Mutating a minibinder against molybdenum cofactor biosynthesis protein B

The starting design is a 66-residue minibinder that lays its second strand alongside a strand of its target, molybdenum cofactor biosynthesis protein B from Chloroflexota. All structures and outcomes here are computed predictions, untested at the bench.

Target sequence: MAIRFAILTVSDRSFHGQREDKAGPALVEAVRDQGWQVVDQGVVPDDFAAIRAVLEAWSDREDVDIILTTGGTGFAPRDITPEATRSVIEREAPGLAEAMRAASLRITPHAMLSRAVAGIRGRTLIVNLPGSPKAAVENFAVIVPVLPHAVQLLREAPDAEQGHAHHGPDHAR

Starting design: QSDDDDEELVLVKIKLKSGLVLYNTGYYDPDEGVVEFEDAETDESVIVSIEEIKNMPDVVGVEIVA

Predicted complex (target, then binder):
């Protein structure tokens, strides 16, 4: 099963052409190296409404399984990606962010300053990644092993009936 | 009559010659064909027509996607 990604760079400087976006293309390459697809890619400014609108539009598409964001997860005044992501997701997926932060802490104590989140809207998984190209790819590599199963679960789950603790309706008879 | 409810927040996708794709939100006026892009922190805004964006030298496409 081919997993389909959309990749969003959040950067005022890349949006305004003041810095080349290297993180987005590095993530595109990393996704394709796994044999997976990138179905959309773009750059937004560090702006709540713009980030939210893209995440919403992409997660509402039928052809996007995973959205990766890069940038806007630190302590800089305009960093707002986690807040925009929280405004879009319906369910948190904190284990992904925890695993990435744990792995990054083995490299640098500055990983403590990450405010990255991950969560689910509809059938789409959204994951925040760091803004540097190297850190974004390293963090992505941490979660790669679980992504096929995560997507399988999201695609195959009907609303209420597959969330088993049990088949409640036939038991209630 | 000014009816601000006729303007809607839209997502604009701008494709550049380099292959770079930019996304931003703004308030779209379909009668004038313009989008108002606001910076939420500064309250500054820029009003630009879709036609002006299409004619920028490094732009190859522009569309309203949401």
């Amino acid at each position: 099963m081919a997993i389909r990604f959309a990749i969003l760079t959040v950067s005022d400087r890349s949006f305004h052409g003041q810095r080349e976006d290297k993180a987005g293309p590095a993530l595109v390459e990393a996704v394709r190296d796994q044999g997976w697809q990138v179905v959309d890619q773009g750059v937004v400014p560090d702006d709540f409404a713009a980030i939210r609108a893209v995440l919403e539009a992409w997660s509402d598409r039928e052809d996007v399984d995973i959205i990766l964001t890069t940038g806007g997860t630190g302590f800089a005044p305009r960093d707002i990606t986690p807040e925009a992501t929280r405004s879009v997701i319906e369910r948190e997926a904190p284990g992904l962010a925890e695993a990435m932060r744990a792995a990054s802490l083995r490299i640098t104590p500055h990983a403590m300053l990450s405010r990255a989140v991950a969560g689910i809207r509809g059938r789409t998984l959204i994951v925040n990644l760091p803004g540097s190209p190297k850190a974004a790819v390293e963090n992505f590599a941490v979660i790669v092993p679980v992504l096929p199963h995560a997507v399988q679960l999201l695609r195959e789950a009907p609303d209420a009936e597959q969330g088993h603790a049990h088949h409640g309706p036939d038991h209630a008879r | 009559q000014s009816d601000d409810d006729d303007e809607e927040l839209v997502l604009v996708k701008i494709k550049l010659k380099s292959g770079l794709v930019l996304y931003n939100t703004g308030y779209y006026d379909p009668d004038e064909g313009v989008v108002e892009f606001e910076d939420a922190e500064t309250d500054e805004s820029v009003i630009v027509s879709i036609e002006e964006i299409k004619n920028m030298p490094d732009v190859v496409g522009v569309e309203i996607v949401a």

The binder's Val21 and Tyr23 form backbone hydrogen bonds with target Val43. The Tyr23 side chain lies against target Gly42, Val54 and Trp58 and hydrogen-bonds to target Asp40. Binder Leu11 and Thr25 cover the neighbouring target helix, while binder Leu22 and Asn24 meet target Phe15. Salt bridges join binder Lys13 to target Asp40, and binder Asp39 and Glu41 to target Arg78. Each step mutates the running best, initially this design, and is compared with it.

Q: What does step 1, Y23V+A40N+E41D, do?

A: Predicted binding is far weaker, and the variant cannot be placed reliably. Valine probably cannot fill the space that the binder's Tyr23 ring occupies against target Val54 and Trp58, though the loop mutations near target Asp47 and Arg78 may contribute.

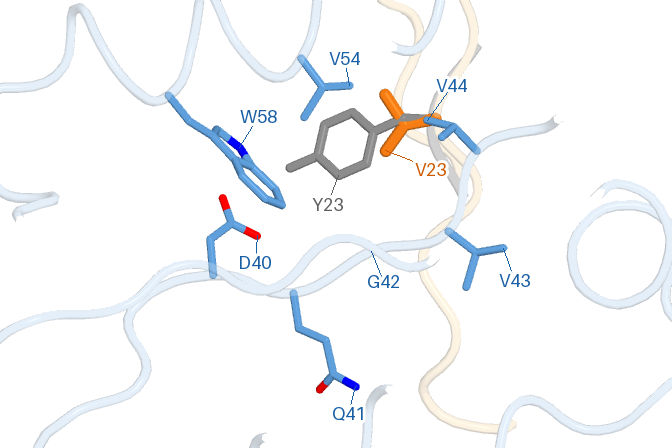
Y23V laid onto the earlier pose, with the old side chain gray, the new one orange and target residues, including Val54 and Trp58, blue. Each close-up shows one of several predicted models, with close polar atoms joined by dashes; the text counts only contacts that most of the models share.

Q: How does step 2, L20I+Y23H+E41M, fare?

A: It brings a large predicted loss, with no dependable binding arrangement. Histidine keeps a ring at binder position 23 but is smaller and more polar, which may suit target Val54 and Trp58 poorly. Methionine also removes a charge partner of target Arg78, and isoleucine reshapes the side chain beside target Val43.

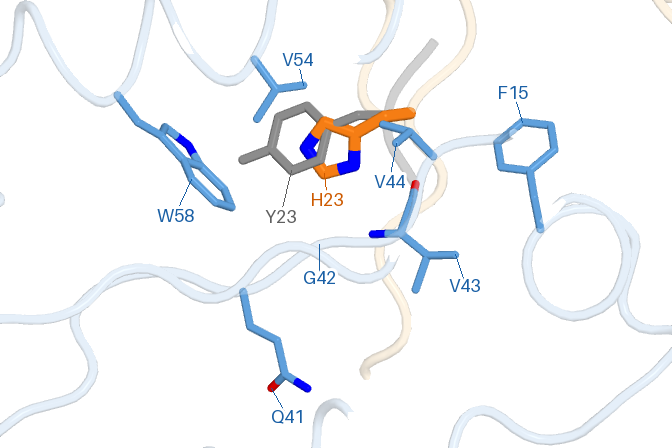
Y23H beside target Gly42, Val54 and Trp58.

Q: What follows from V21I+Y23W+A40S in step 3?

A: Computed binding goes up, and this becomes the running best. Binder Ile21 reaches target Gln41 as well as Gly42. Binder Trp23 keeps the hydrophobic contacts and exchanges the hydrogen bond to target Asp40 for one to the Gln41 backbone. Where alanine only grazes target Asp47, binder Ser40 hydrogen-bonds to it and to the target's Ala49 backbone. Fuller packing and new polar contacts could both help, but their shares cannot be separated.

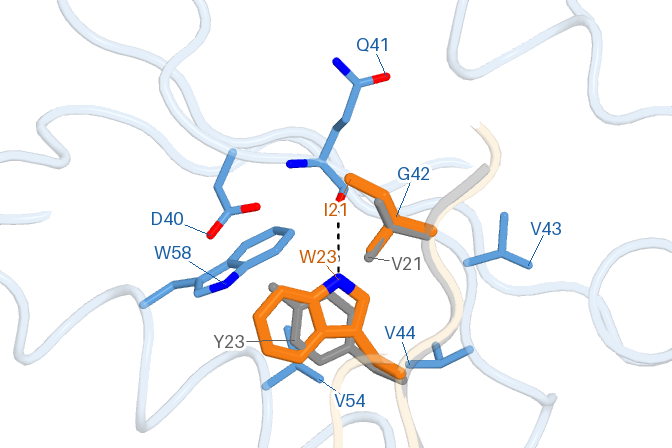
Y23W and V21I with target Gln41, Gly42, Val54 and Trp58.

Q: Step 4 makes L11E+L22F+E41Y. What happens?

A: The set is predicted to impair binding severely, leaving the new contacts uncertain. Glutamate puts a charge where binder Leu11 rests on nonpolar target Ala53 and Val54, a likely penalty. Phenylalanine adds bulk beside target Phe15, and tyrosine cannot keep the salt bridge to target Arg78.

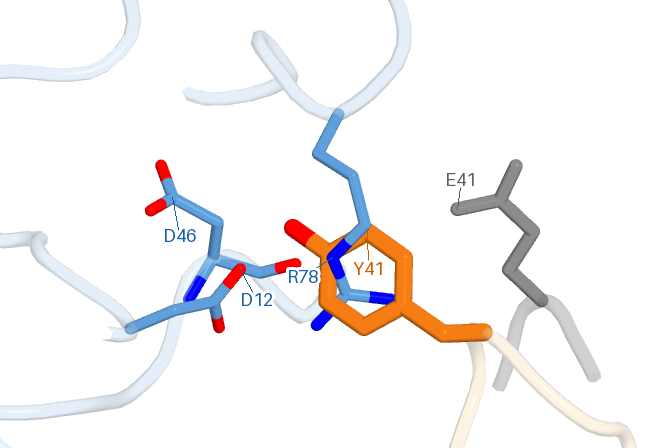
E41Y laid onto the earlier pose near target Asp12, Asp46 and Arg78.

Q: What comes of step 5, L20K+E41A+V46T?

A: Predicted binding is stronger, and all three mutations join the running best. Binder Lys20 hydrogen-bonds to the backbone of target Ser14, a residue that leucine only brushes. Binder Ala41 gives up the salt bridge to target Arg78, so that pairing appears dispensable. Binder position 46 has no lasting target contact before or after. Which mutation supplies the gain is unresolved.

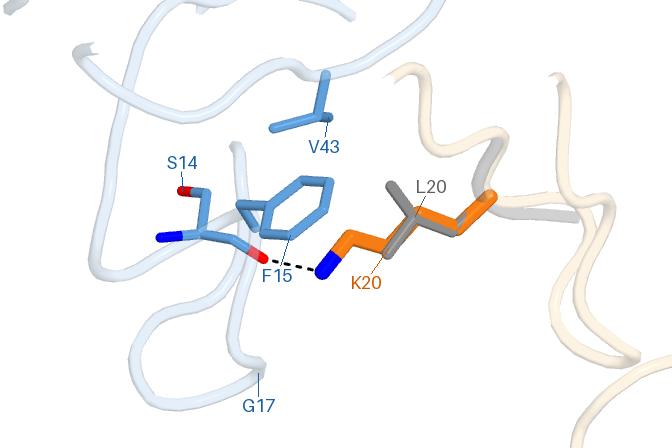
L20K near target Ser14, Phe15 and Val43.

Q: How does K13R+T25V+V60A compare in step 6?

A: Computed binding is about level, so the running best stays. Binder Arg13 loses lysine's salt bridge to target Asp40, while binder Val25, similar in shape to threonine, covers the same target Ala49, Ala50 and Ala53. Binder position 60 makes no steady contact. The salt bridge may matter little, or its loss may be offset.

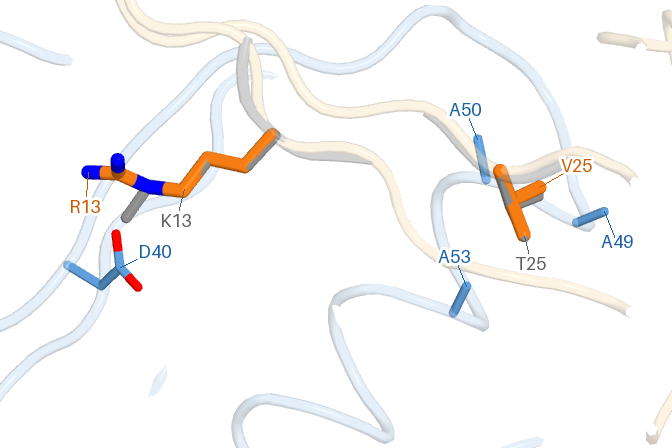
T25V and K13R with target Asp40, Ala49, Ala50 and Ala53.

Q: What is the effect of step 7, I21T+S40A+V65I?

A: Computed binding goes down sharply. Binder Thr21 keeps its backbone pairing but loses the packing on target Gln41 and Gly42. Binder Ala40 loses serine's hydrogen bonds, although its backbone finds target Arg78, and binder Asp39 loses its bridge to that arginine. These losses plausibly outweigh some added packing on target Val44 and Pro45. Binder Ile65 stays out of the interface.

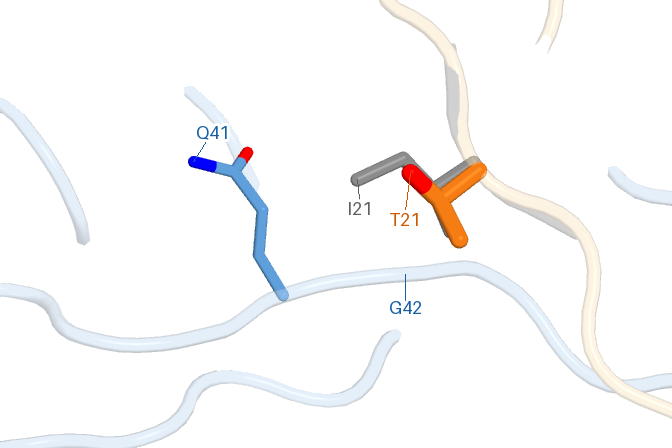
I21T beside target Gln41 and Gly42.

Q: And step 8, L11F+K13I+T25V?

A: The predicted loss is large, and no trustworthy pose emerges. Since T25V is tolerated in step 6, suspicion falls on the other two. Phenylalanine may crowd target Ala53 and Val54, and isoleucine offers target Asp40 no polar partner.

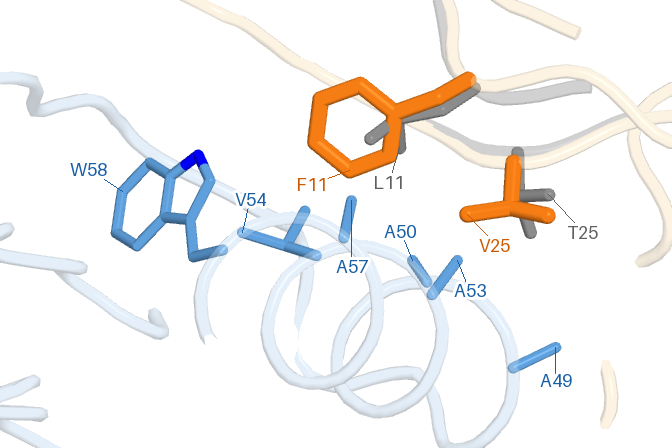
L11F and T25V laid onto the earlier pose by target Ala50, Ala53 and Val54.

Q: Where does step 9, K13L+L22V+E38R, lead?

A: Predicted binding is much weaker, with the binder's placement unresolved. The mutations remove the charge facing target Asp40, shorten a side chain lying on target Phe15 and reverse a charge near target Asp47. The earlier contacts do not single out a cause.

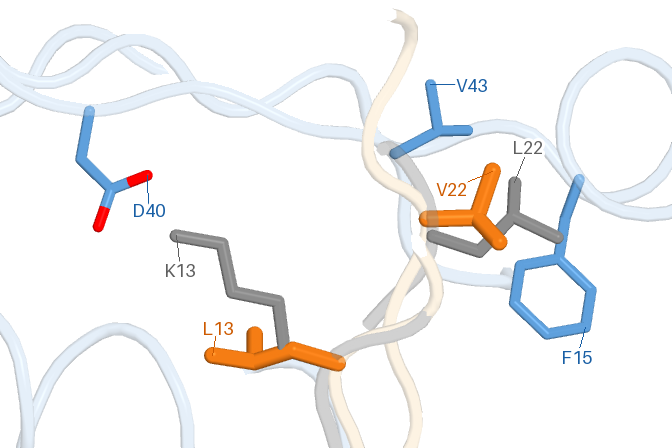
K13L and L22V laid onto the earlier pose by target Phe15, Asp40 and Val43.

Q: What does D3N+K20I+S49A change in step 10?

A: Predicted binding is essentially unchanged, and the running best is kept. Binder Ile20 loses the hydrogen bond to target Ser14 and merely skims target Val43, while binder positions 3 and 49 have no regular target partner. This suggests that lysine's hydrogen bond is not essential.

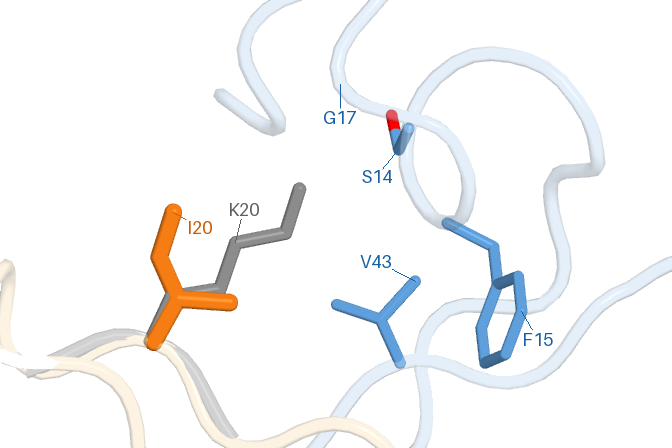
K20I near target Ser14 and Val43.

Q: Step 11 introduces I21V+N24Y+D39S. How does it do?

A: It gives a large predicted loss. Binder Tyr24 reaches beyond target Phe15 to Pro45, Asp47 and Ala50, but binder Val21 loses target Gln41, and binder Ser39 forfeits the salt bridge to target Arg78. Either those losses dominate or the added ring fits less well than its contacts suggest.

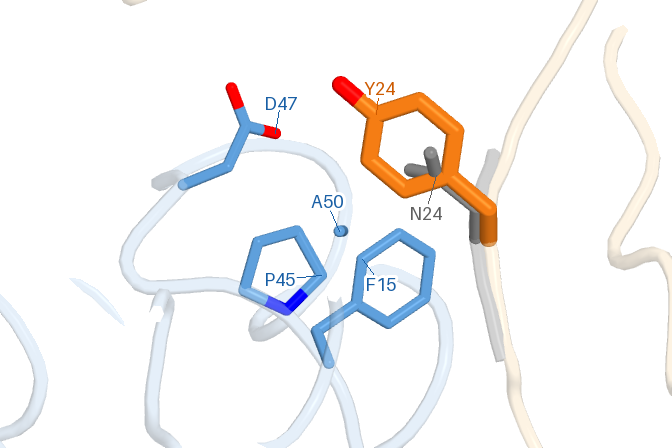
N24Y with target Phe15, Pro45, Asp47 and Ala50.

Q: What about step 12, T25E+E38R+D39T?

A: Computed binding goes down. Binder Glu25 retains target Ala53 but loses Ala49 and Ala50, a nonpolar patch that probably disfavors a carboxylate. Binder Arg38 finds no stable partner, and binder Thr39 cannot form the salt bridge to target Arg78.

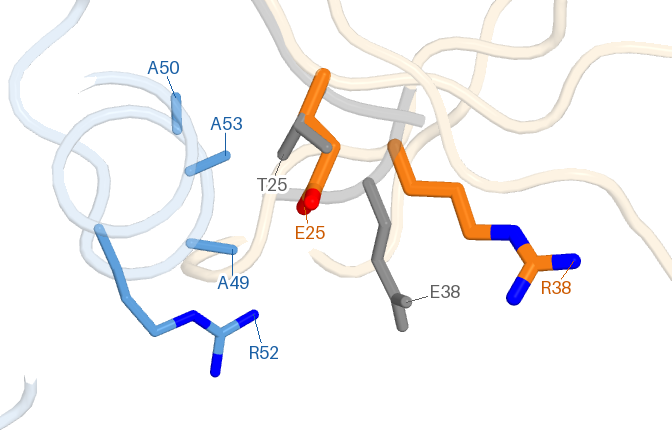
T25E and E38R with target Ala49, Ala50, Arg52 and Ala53.

Q: How does step 13, L11E+E38K+S40D, turn out?

A: Predicted binding is far weaker, without a credible pose. Binder Glu11 again brings charge to a hydrophobic site, and binder Asp40 replaces a hydrogen-bond donor with an acid that could repel target Asp47. Any attraction from binder Lys38 seems unable to compensate.

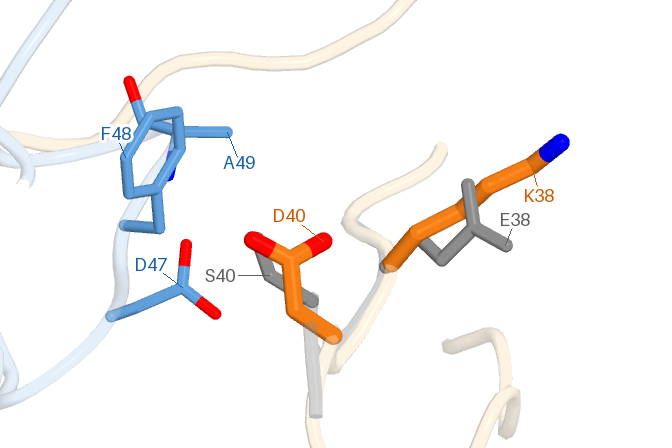
S40D and E38K laid onto the earlier pose by target Asp47, Phe48 and Ala49.

Q: What results from K20R+N24K+T25V in step 14?

A: The combination is predicted to impair binding. Binder Arg20 hydrogen-bonds to the backbones of target Ser14 and Phe15, and binder Lys24 and Val25 keep their predecessors' partners. Elsewhere, binder Ser40 loses its bond to target Ala49. That may contribute, but the contacts otherwise explain little.

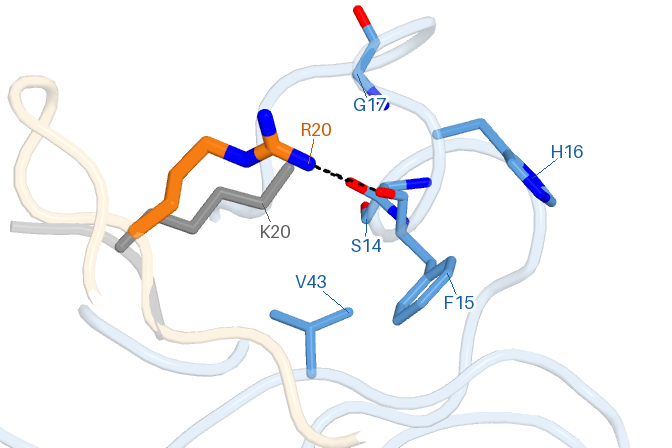
K20R beside target Ser14, Phe15 and His16.

Q: Step 15 combines L11H+I21F+S40I. What is the result?

A: Computed binding drops steeply, and the new contacts cannot be assigned. Histidine brings polarity to target Ala53 and Val54, phenylalanine may be too bulky over target Gln41 and Gly42, and isoleucine lacks the hydroxyl that engages target Asp47. Any of these could be responsible.

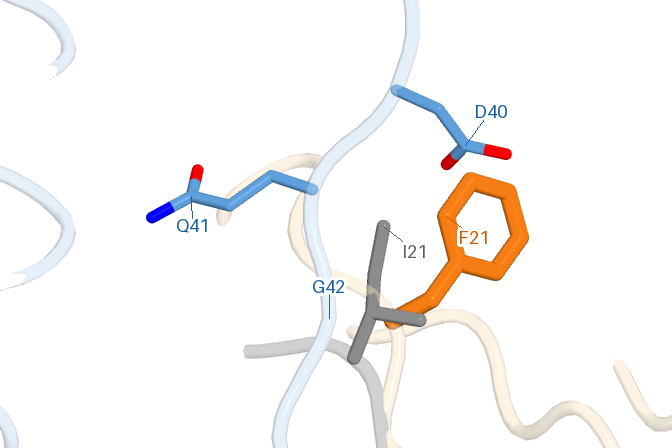
I21F near target Asp40, Gln41 and Gly42.

Q: How does L22V+N24I+T25Y perform in step 16?

A: Predicted binding is weaker. All three binder residues keep their target partners, but contacts nearby rearrange. Binder Asp39 trades its salt bridge with target Arg78 for a hydrogen bond to target His16, and binder Ser40 gains bonds to Arg78 while losing its backbone bond to target Asp47. The bulkier tyrosine may be displacing the binder's loop.

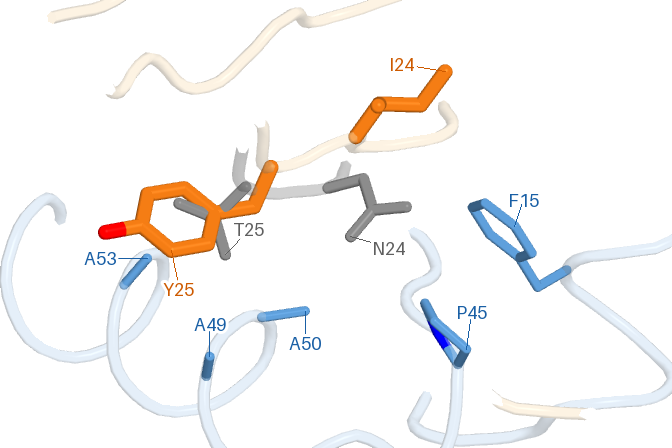
T25Y and N24I with target Phe15, Pro45, Ala49, Ala50 and Ala53.

Q: What happens with step 17, L11N+L22M+S40R?

A: There is a large predicted loss. Binder Asn11 hydrogen-bonds to the backbone of target Ala53 but loses contact with target Val54. Binder Arg40 keeps only the backbone bond to target Asp47, while binder Met22 still meets target Phe15. The lost hydrophobic cover and missing serine hydroxyl are the likeliest causes.

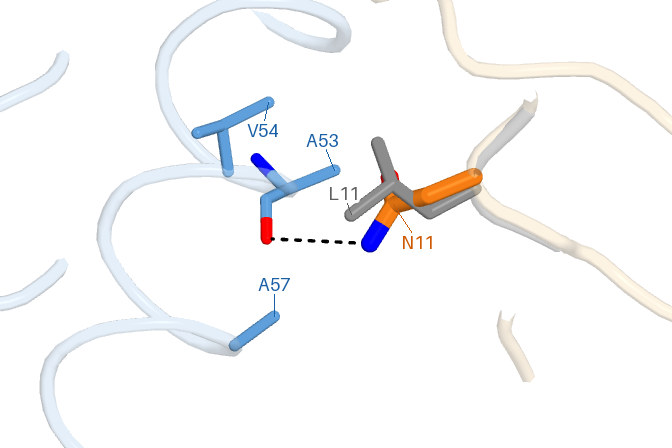
L11N beside target Ala53, Val54 and Ala57.

The overall best is the design from step 5, carrying L20K+V21I+Y23W+A40S+E41A+V46T. Its predicted binding is far stronger than that of the start, and its interface is modelled with confidence.

Final design: QSDDDDEELVLVKIKLKSGKILWNTGYYDPDEGVVEFEDSATDESTIVSIEEIKNMPDVVGVEIVA

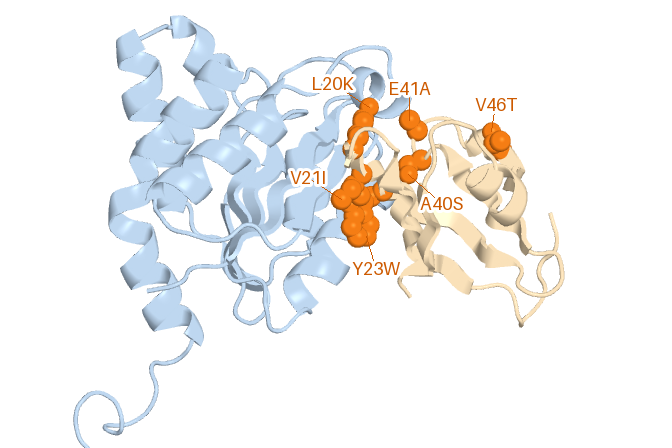
The whole final complex, with the target pale blue, the binder pale orange and side chains that differ from the start as orange spheres.

The predictions favor a binder strand that pairs with target Val43 through positions 21 and 23. They favor isoleucine at 21, over target Gln41 and Gly42, and a large aromatic at 23, tryptophan in the best design, against target Val54 and Trp58. The target helix appears to suit leucine at binder position 11 and compact threonine or valine at 25, while binder Leu22 and Asn24 cover target Phe15. At the polar end, the favored pairings are binder Asp39 with target Arg78, and binder Ser40 with target Asp47 and Ala49. Binder position 20 looks more forgiving, and the salt bridges from binder positions 13 and 41 seem optional.

Because the mutations come in groups, these preferences are inferences. The predictions argue against smaller side chains at binder positions 21 and 23, polar or aromatic replacements at 11, acid or bulk at 25, and removing the carboxylate at 39 or the hydroxyl at 40.